# Mutations at the interface of a minibinder and an N-acetyltransferase

The target was UDP-4-amino-4,6-dideoxy-N-acetyl-beta-L-altrosamine N-acetyltransferase from *Cytobacillus firmus*.

Target sequence: MEHSLRPLEKNDLIKVLEWRNDLRIRQNMFNERKISLVEHLEWYHNTCQDSSIRNLIYTVDQIATGFISFSKMDQKNGTCFWGFYVGNETAPKGIGYIMGYLGIDYAINQLKMRKINGEVLSNNIQSIKFHERLGFVREGLFSEHYLKNGNYQDVIRFALFQDQWNLLKDKIKEEINRNGFNFC

Starting minibinder, 89 residues: QKLTPAAQQMLDVYRKLDPDERKVFLRRLFRGFVNNDDDDDFSDRRKGLRQFLEAIQEEFKSDGGEEDLLAILLGDDDDDDDARRRRRR

Folding the sequences together gives this model.
């Protein structure tokens, strides 16, 4: 199976909106509210005007399967934030690690980022495990930082540095492939 | 939900337009909506425009036409090459 990243395009927008509004995906986001098409198109327009943002589609055999966004790209400091989800509900389990691998490598080698940040609500155990298995380390904890569903949630800040990625990426690729993927 | 007077006025105009005029009207209103960086979210004009566009979205959704709406809203003023070719002939 061929795995790749490409820029988000107009023809992806309906599919990405459907993914974003799927309860499976939005329940794990900071903002759980459904997004209207108008709001989604406004977002697309604004991100096209913002050079600090890069939106990508993850494809498997050229089929749109997931979404990755890099934001707050700071070229002076070599830092960014990332966010992502696997949209296709029928995708094989664990395929998100391939997407994450490609996204990290893209940020470091194409966007020339030195440090990738992620923020995760403390109750999102799946995302915490995902970040840790890709080599991110906890860099901070912001206690009671985000109001969600009437409760203040802790926010965990993860970071992954270019140097650590370069040391770990082959081992991470081997681990992905032992789980049944033939990812090159 | 009840529309603001501004949103209702936009709907009343829209309903009187023919299909080609509707496409132009929608595209220009959407461009005004996304390019209006000076308005806050609580502006009555911006609120009305959002409500109008979302009402139009619901109409397109019920007809299975959300992809058509996307093409209208994100299209260029000169996307109709067929109209240009017919005018030249």
């Amino acid at each position: 199976m061929e795995h790749s990243l490409r820029p988000l395009e107009k023809n992806d927008l309906i599919k990405v909106l459907e993914w974003r509004n799927d309860l499976r995906i939005r329940q794990n986001m900071f903002n759980e509210r459904k997004i209207s098409l108008v709001e989604h198109l406004e977002w697309y327009h604004n991100t096209c005007q913002d050079s600090s943002i890069r939106n990508l589609i993850y494809t498997v055999d050229q089929i749109a399967t997931g979404f990755i966004s890099f934001s707050k790209m700071d070229q002076k400091n070599g830092t960014c934030f990332w966010g992502f989800y696997v949209g296709n509900e029928t995708a094989p389990k664990g395929i998100g690690y391939i997407m994450g691998y490609l996204g990290i490598d893209y940020a470091i080698n194409q966007l020339k980022m030195r440090k990738i940040n992620g923020e995760v609500l403390s109750n999102n155990i799946q995302s915490i495990k995902f970040h840790e298995r890709l080599g991110f380390v906890r860099e901070g904890l912001f206690s009671e930082h985000y109001l969600k569903n009437g409760n203040y949630q802790d926010v965990i800040r993860f970071a992954l540095f270019q140097d650590q990625w370069n040391l770990l990426k082959d081992k991470i690729k081997e681990e992905i492939n032992r789980n049944g993927f033939n990812f090159c | 939900q009840k529309l603001t007077p501004a949103a209702q006025q936009m709907l009343d105009v829209y309903r009187k337009l023919d299909p080609d005029e509707r496409k132009v009207f929608l595209r220009r209103l959407f461009r005004g909506f996304v390019n209006n960086d000076d308005d806050d979210d609580f502006s009555d004009r911006r609120k009305g425009l959002r409500q109008f566009l979302e009402a139009i979205q619901e109409e397109f959704k019920s007809d299975g036409g959300e992809e058509d709406l996307l093409a209208i809203l994100l299209g260029d003023d000169d996307d109709d090459d067929d109209a240009r070719r017919r005018r030249r002939r």

The site was mostly helical, combining the target's hydrophobic Leu13, Ile14, Leu37, Val38, Leu41 and Tyr44 with polar residues including Lys10, Glu39, Glu42, His45 and the loop residue Ser36. Binder helices 2, 3 and 4 lay against it. All structures and binding changes described here were computed, not measured.

## Trial 1: R50Y + L74P

Binder Arg50 (helix 3) grazed target Glu42, while Leu74 (helix 4) packed against Lys10, Leu41 and Tyr44 and hydrogen-bonded to Lys10 through the backbone. The variant was predicted to bind far worse than the start and could not be placed reliably. Proline may have distorted helix 4.

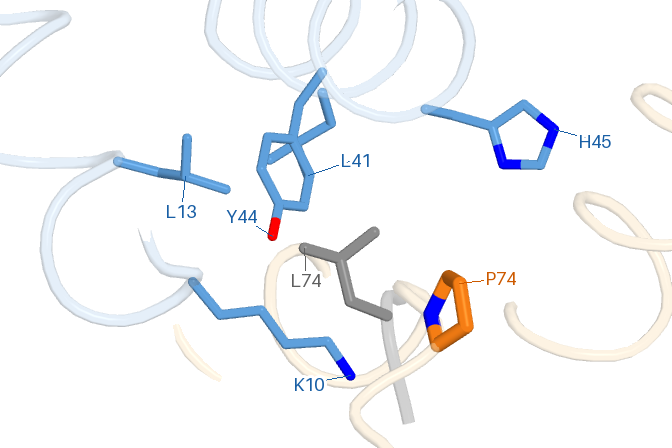
L74P overlaid on the earlier pose near Lys10, Leu41 and Tyr44, with the old side chain gray, the new one orange and target residues blue. These views use one predicted model apiece and draw its polar contacts as dashes; the text counts only contacts that most of the models share.

## Trial 2: L70W + L74I

Both leucines lay on binder helix 4, with Leu70 against the target's Leu13, Ile14 and Leu41. Predicted affinity fell sharply, and no dependable pose emerged. Tryptophan may have been too bulky, or beta-branched isoleucine the wrong shape.

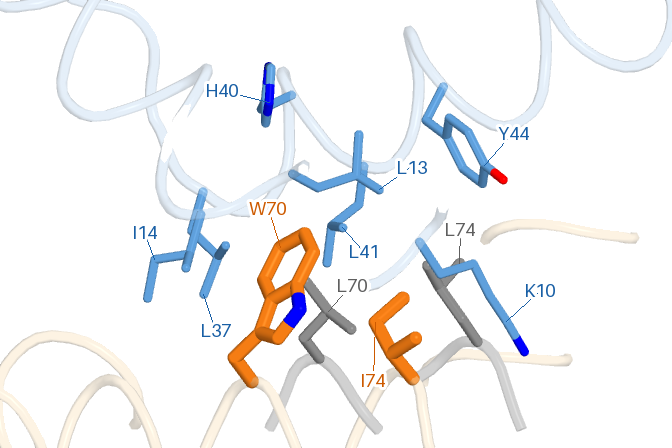
L70W + L74I near target Lys10, Ile14, Leu41 and Tyr44.

## Trial 3: F30D + L73Q

Binder Phe30 (helix 2) and Leu73 (helix 4) both covered target Leu41. The result was a large predicted loss, with the binding mode unresolved. Burying polar groups against a leucine was probably costly.

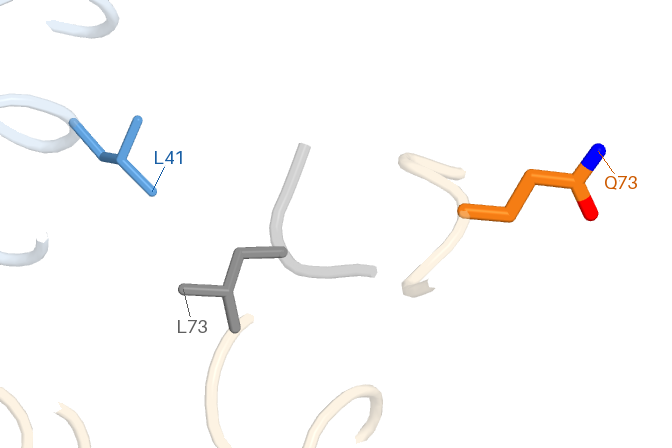
L73Q overlaid on the earlier pose beside target Leu41.

## Trial 4: V34A + D37K

Binder Val34 (helix 2) rested on target Glu42 and His45; Asp37, in a loop, had no lasting contact. Predicted affinity rose greatly, making this the current lead. Ala34 kept that packing and added a backbone hydrogen bond to target Asn46, while Lys37 brushed Glu42 and Asn46. Binder Phe30 now reached His45, and Phe33 reached Val38. Alanine may have let the helix settle closer, and lysine may have suited acidic Glu42, but their effects were not separated.

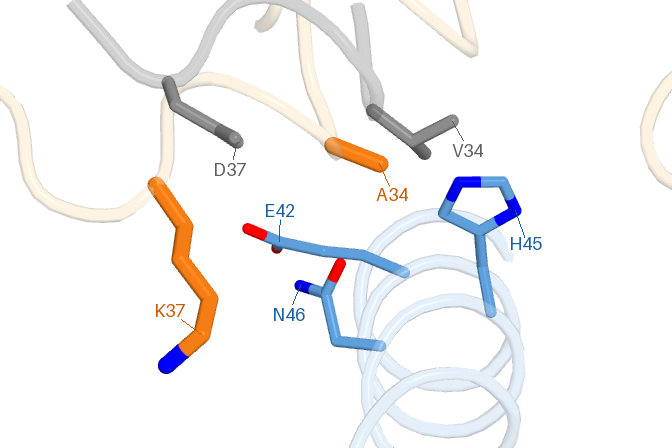
V34A + D37K with target Glu42, His45 and Asn46.

## Trial 5: L29A + R50Y

Binder Leu29 (helix 2) made no stable contact, and Arg50 by now formed a salt bridge with target Glu39. This pair was predicted to bind better and became the current lead. Ala29 stayed off the interface, whereas Tyr50 hydrogen-bonded to target Ser36 and packed against Val38 and Glu39. Binder Glu54 also ceased to sit near the like-charged Glu39. Tyrosine plausibly suited this partly polar, partly hydrophobic patch, suggesting that proline had caused the loss in trial 1.

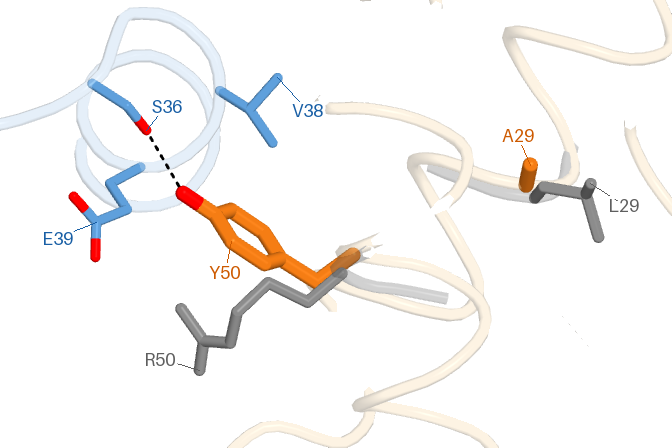
L29A + R50Y with target Ser36, Val38 and Glu39.

## Trial 6: N35S + L53M + L74F

Binder Asn35 (helix 2) hydrogen-bonded to target His45, Leu53 (helix 3) touched Val38, and Leu74 retained its original contacts. The variant scored below the current lead in predicted binding. Met53 still met Val38, and Phe74 additionally reached Leu13 and His45, but the hydrogen bonds from binder positions 34, 35 and 74 disappeared. Broader packing apparently did not compensate.

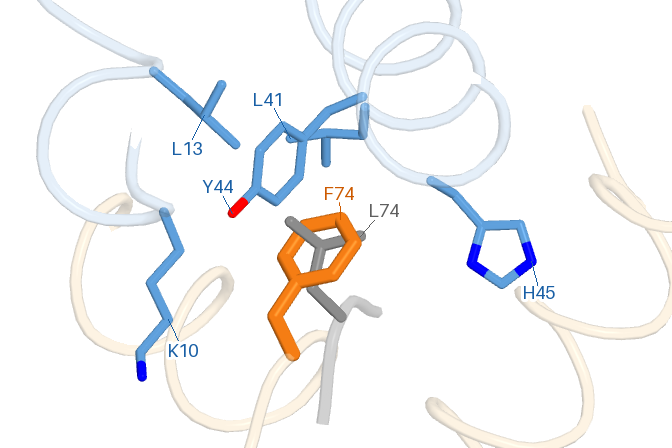
L74F among target Lys10, Leu13, Leu41, Tyr44 and His45.

## Trial 7: N35T + Q57I + L69T

Binder Asn35 bonded to target His45, and Leu69 (helix 4) skimmed Leu37. Gln57 (helix 3) packed against target Leu37 and Val38 and hydrogen-bonded to their backbone. Predicted affinity decreased steeply, leaving no trustworthy pose. Isoleucine cannot form side-chain hydrogen bonds, and all three beta-branched replacements may have weakened their helices.

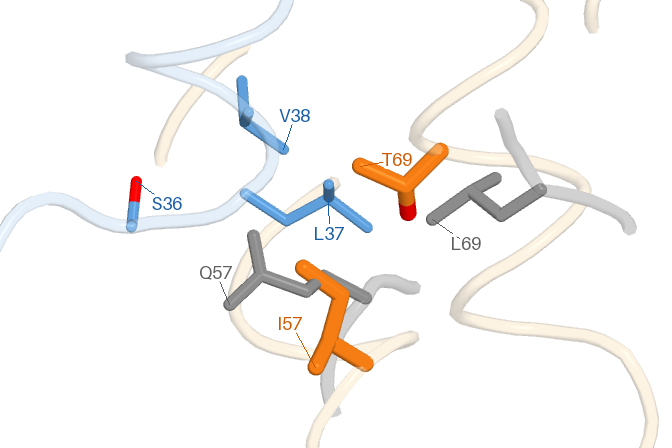
Q57I + L69T overlaid on the earlier pose near target Ser36, Leu37 and Val38.

## Trial 8: N36Q + S43A + E66L

Binder Asn36 (helix 2) and Ser43 (helix 3) made no regular contact, while Glu66 (helix 4) leaned on target Leu37. A large predicted loss followed. Gln36 and Ala43 remained unengaged, Leu66 only grazed Ile14, and binder Gln57 lost its hydrogen bonds and its packing on Val38. That indirect disruption may explain the result.

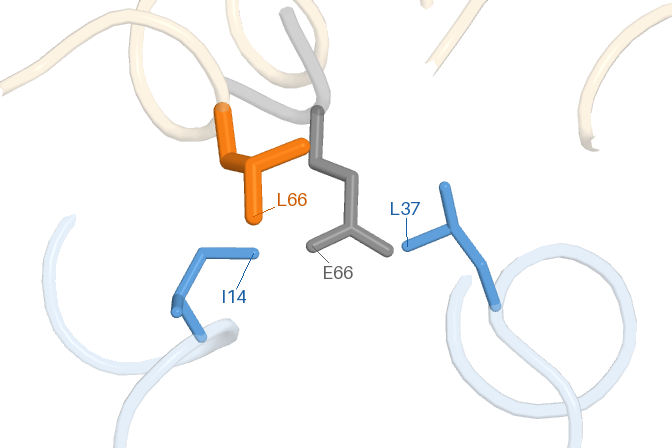
E66L with target Ile14 and Leu37.

## Trial 9: L73F + L74Q

These neighbouring binder leucines both contacted target Leu41, with Leu74 also meeting Lys10 and Tyr44. The variant was predicted to bind much worse, and its placement was uncertain. Phenylalanine may have crowded Leu41, while glutamine offered less hydrophobic surface.

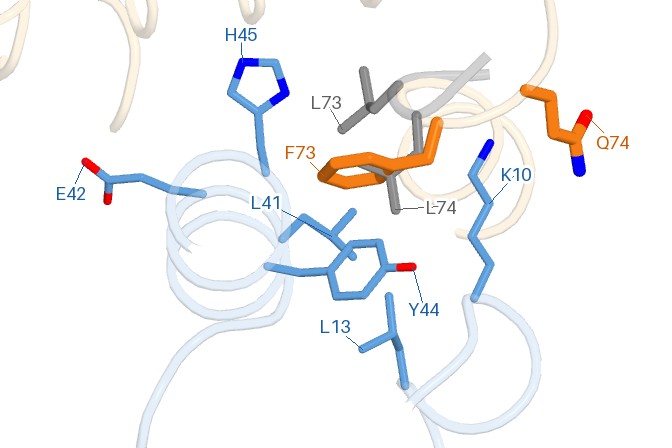
L73F + L74Q overlaid on the earlier pose near target Lys10, Leu41 and Tyr44.

## Trial 10: F33L + L53H

Binder Phe33 (helix 2) spanned target Val38 and Glu42, and Leu53 also touched Val38. Predicted affinity fell substantially. His53 still met Val38, but Leu33 reached only Glu42. Binder Tyr50 switched its hydrogen bond from Ser36 to Glu42, and Ala34 lost Glu42 and Asn46. Poorer hydrophobic cover over Val38 may have unsettled these neighbours.

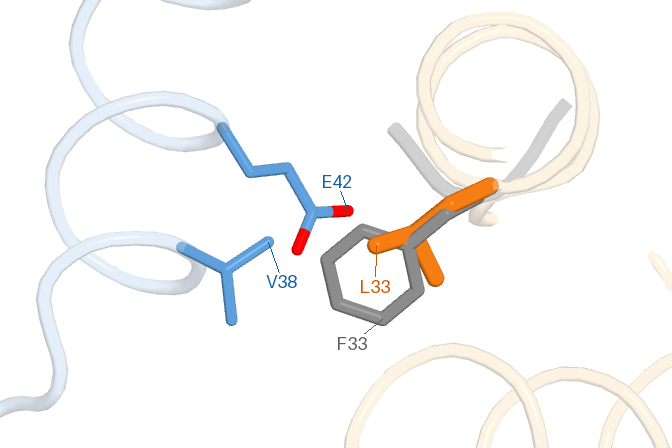
F33L with target Val38 and Glu42.

## Trial 11: Q57E + L74N

Binder Gln57 held the backbone of target Leu37 and Val38, and Leu74 lay against Lys10, Leu41 and Tyr44. This variant scored far below the current lead in predicted binding. It adopted a different pose, with Glu57 packing on Ser36 and Leu37 and bonding to the Leu37 backbone, and Asn74 touching Ile14 and bonding to Glu18. Losing the leucine's hydrophobic anchorage may have allowed the shift.

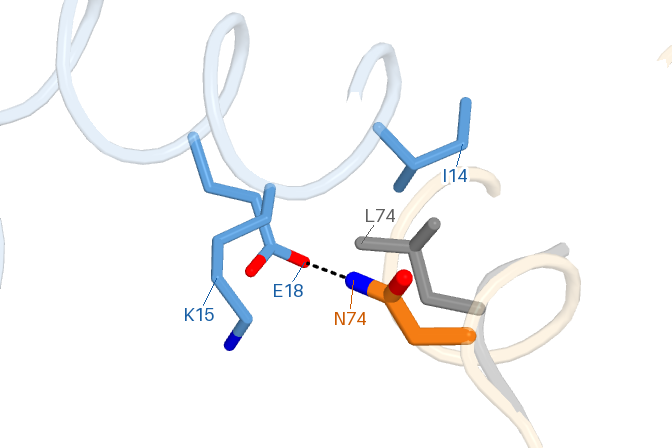
L74N near target Ile14, Lys15 and Glu18, with the old binder overlaid on the new pose.

## Trial 12: F33I + Q57R

Binder Phe33 covered target Val38 and Glu42, while Gln57 gripped the backbone at Leu37 and Val38. Predicted affinity decreased markedly. Ile33 hardly reached its partners, and Arg57 touched Leu37 without hydrogen bonding. Binder Glu54 gained Ser36 and Val38, but Ala34 and Asn35 lost their hydrogen bonds. Neither replacement seemed to reproduce the original fit.

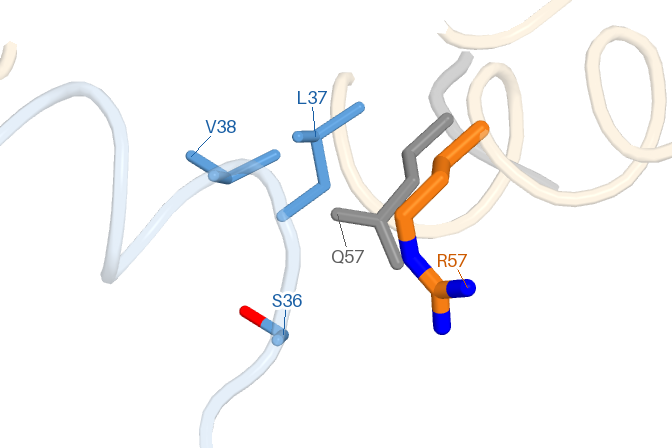
Q57R with target Ser36, Leu37 and Val38.

## Trial 13: F30L + K37L + L70K

Binder Phe30 contacted target Leu41, Glu42 and His45, Lys37 brushed Glu42 and Asn46, and Leu70 faced Leu13, Ile14 and Leu41. The predicted loss was large, and no convincing complex formed. A charge in the hydrophobic patch at position 70 was a plausible cause, although the ring at 30 and the charge at 37 were also lost.

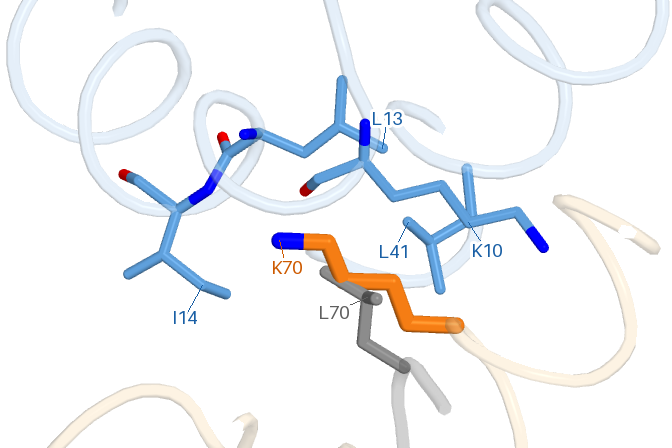
L70K overlaid on the earlier pose near target Leu13, Ile14 and Leu41.

## Trial 14: F33M + R46L

Binder Phe33 and Arg46 (helix 3) both engaged target Glu42, by packing and a salt bridge respectively. The pair was predicted to bind far worse, without a reliable pose. Leucine could not pair with the acid, and flexible methionine may have replaced the ring poorly.

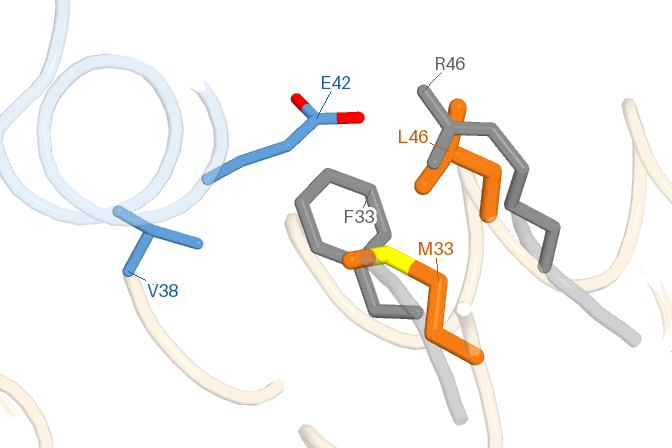
F33M + R46L overlaid on the earlier pose near target Val38 and Glu42.

## Trial 15: E67Q + L70V + A71E

On binder helix 4, Glu67 grazed target Ile14, Leu70 met Leu13, Ile14 and Leu41, and Ala71 had no persistent contact. Predicted affinity increased, and all three mutations were kept. Gln67 hydrogen-bonded to target Asn11, Val70 retained Ile14 and Leu41, and Glu71 lightly touched Lys10 and Asn11. The new hydrogen bond may have helped, while valine, unlike tryptophan or lysine, kept position 70 compact and nonpolar.

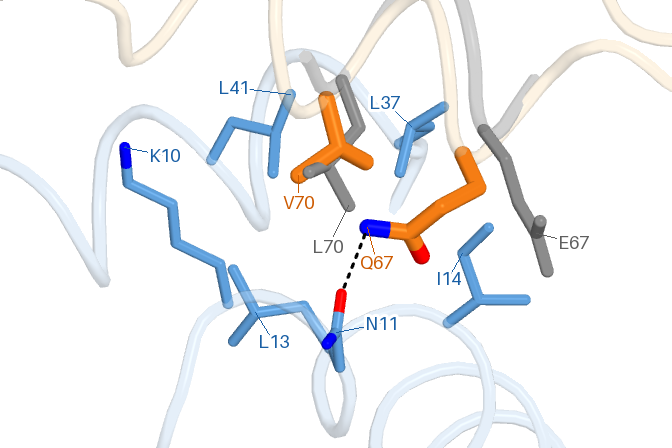
E67Q + L70V with target Lys10, Asn11, Ile14 and Leu41.

## The final design

The best design combined L29A, V34A, D37K, R50Y, E67Q, L70V and A71E. It was predicted to bind far better than the start, with a confidently modelled interface.

Final sequence: QKLTPAAQQMLDVYRKLDPDERKVFLRRAFRGFANNKDDDDFSDRRKGLYQFLEAIQEEFKSDGGEQDLVEILLGDDDDDDDARRRRRR

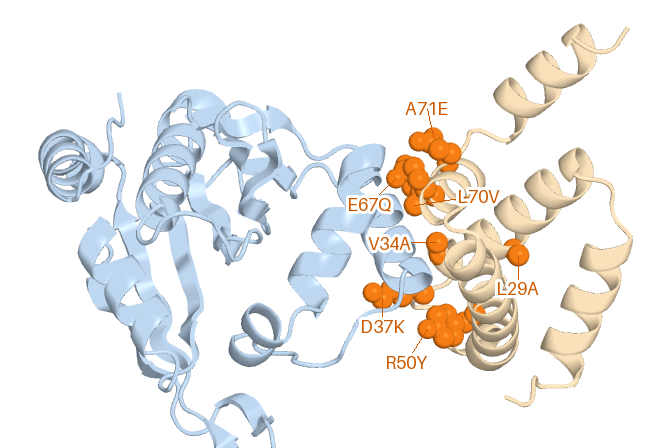
The final complex, with the target pale blue, the binder pale orange and side chains that differ from the start as orange spheres.

## What this target wants

The predictions favored hydrophobic cover over target Ile14, Val38, Leu41 and Tyr44, supplied by phenylalanines at binder positions 30 and 33, leucines at 53, 73 and 74, and a modest aliphatic residue at 70. A small residue at 34 suited the approach to His45 and Asn46.

Around this core, they favored specific polar partners from the binder: Asn35 for His45, Arg46 and perhaps Lys37 for Glu42, Tyr50 for Ser36, Gln57 for the Leu37–Val38 backbone, and Gln67 for Asn11.

They disfavored polar or charged residues in the hydrophobic patch, proline or large rings in helix 4, and every tested replacement of Phe33, Gln57 or Leu74. Because mutations always came in groups, these preferences remain inferences about individual positions.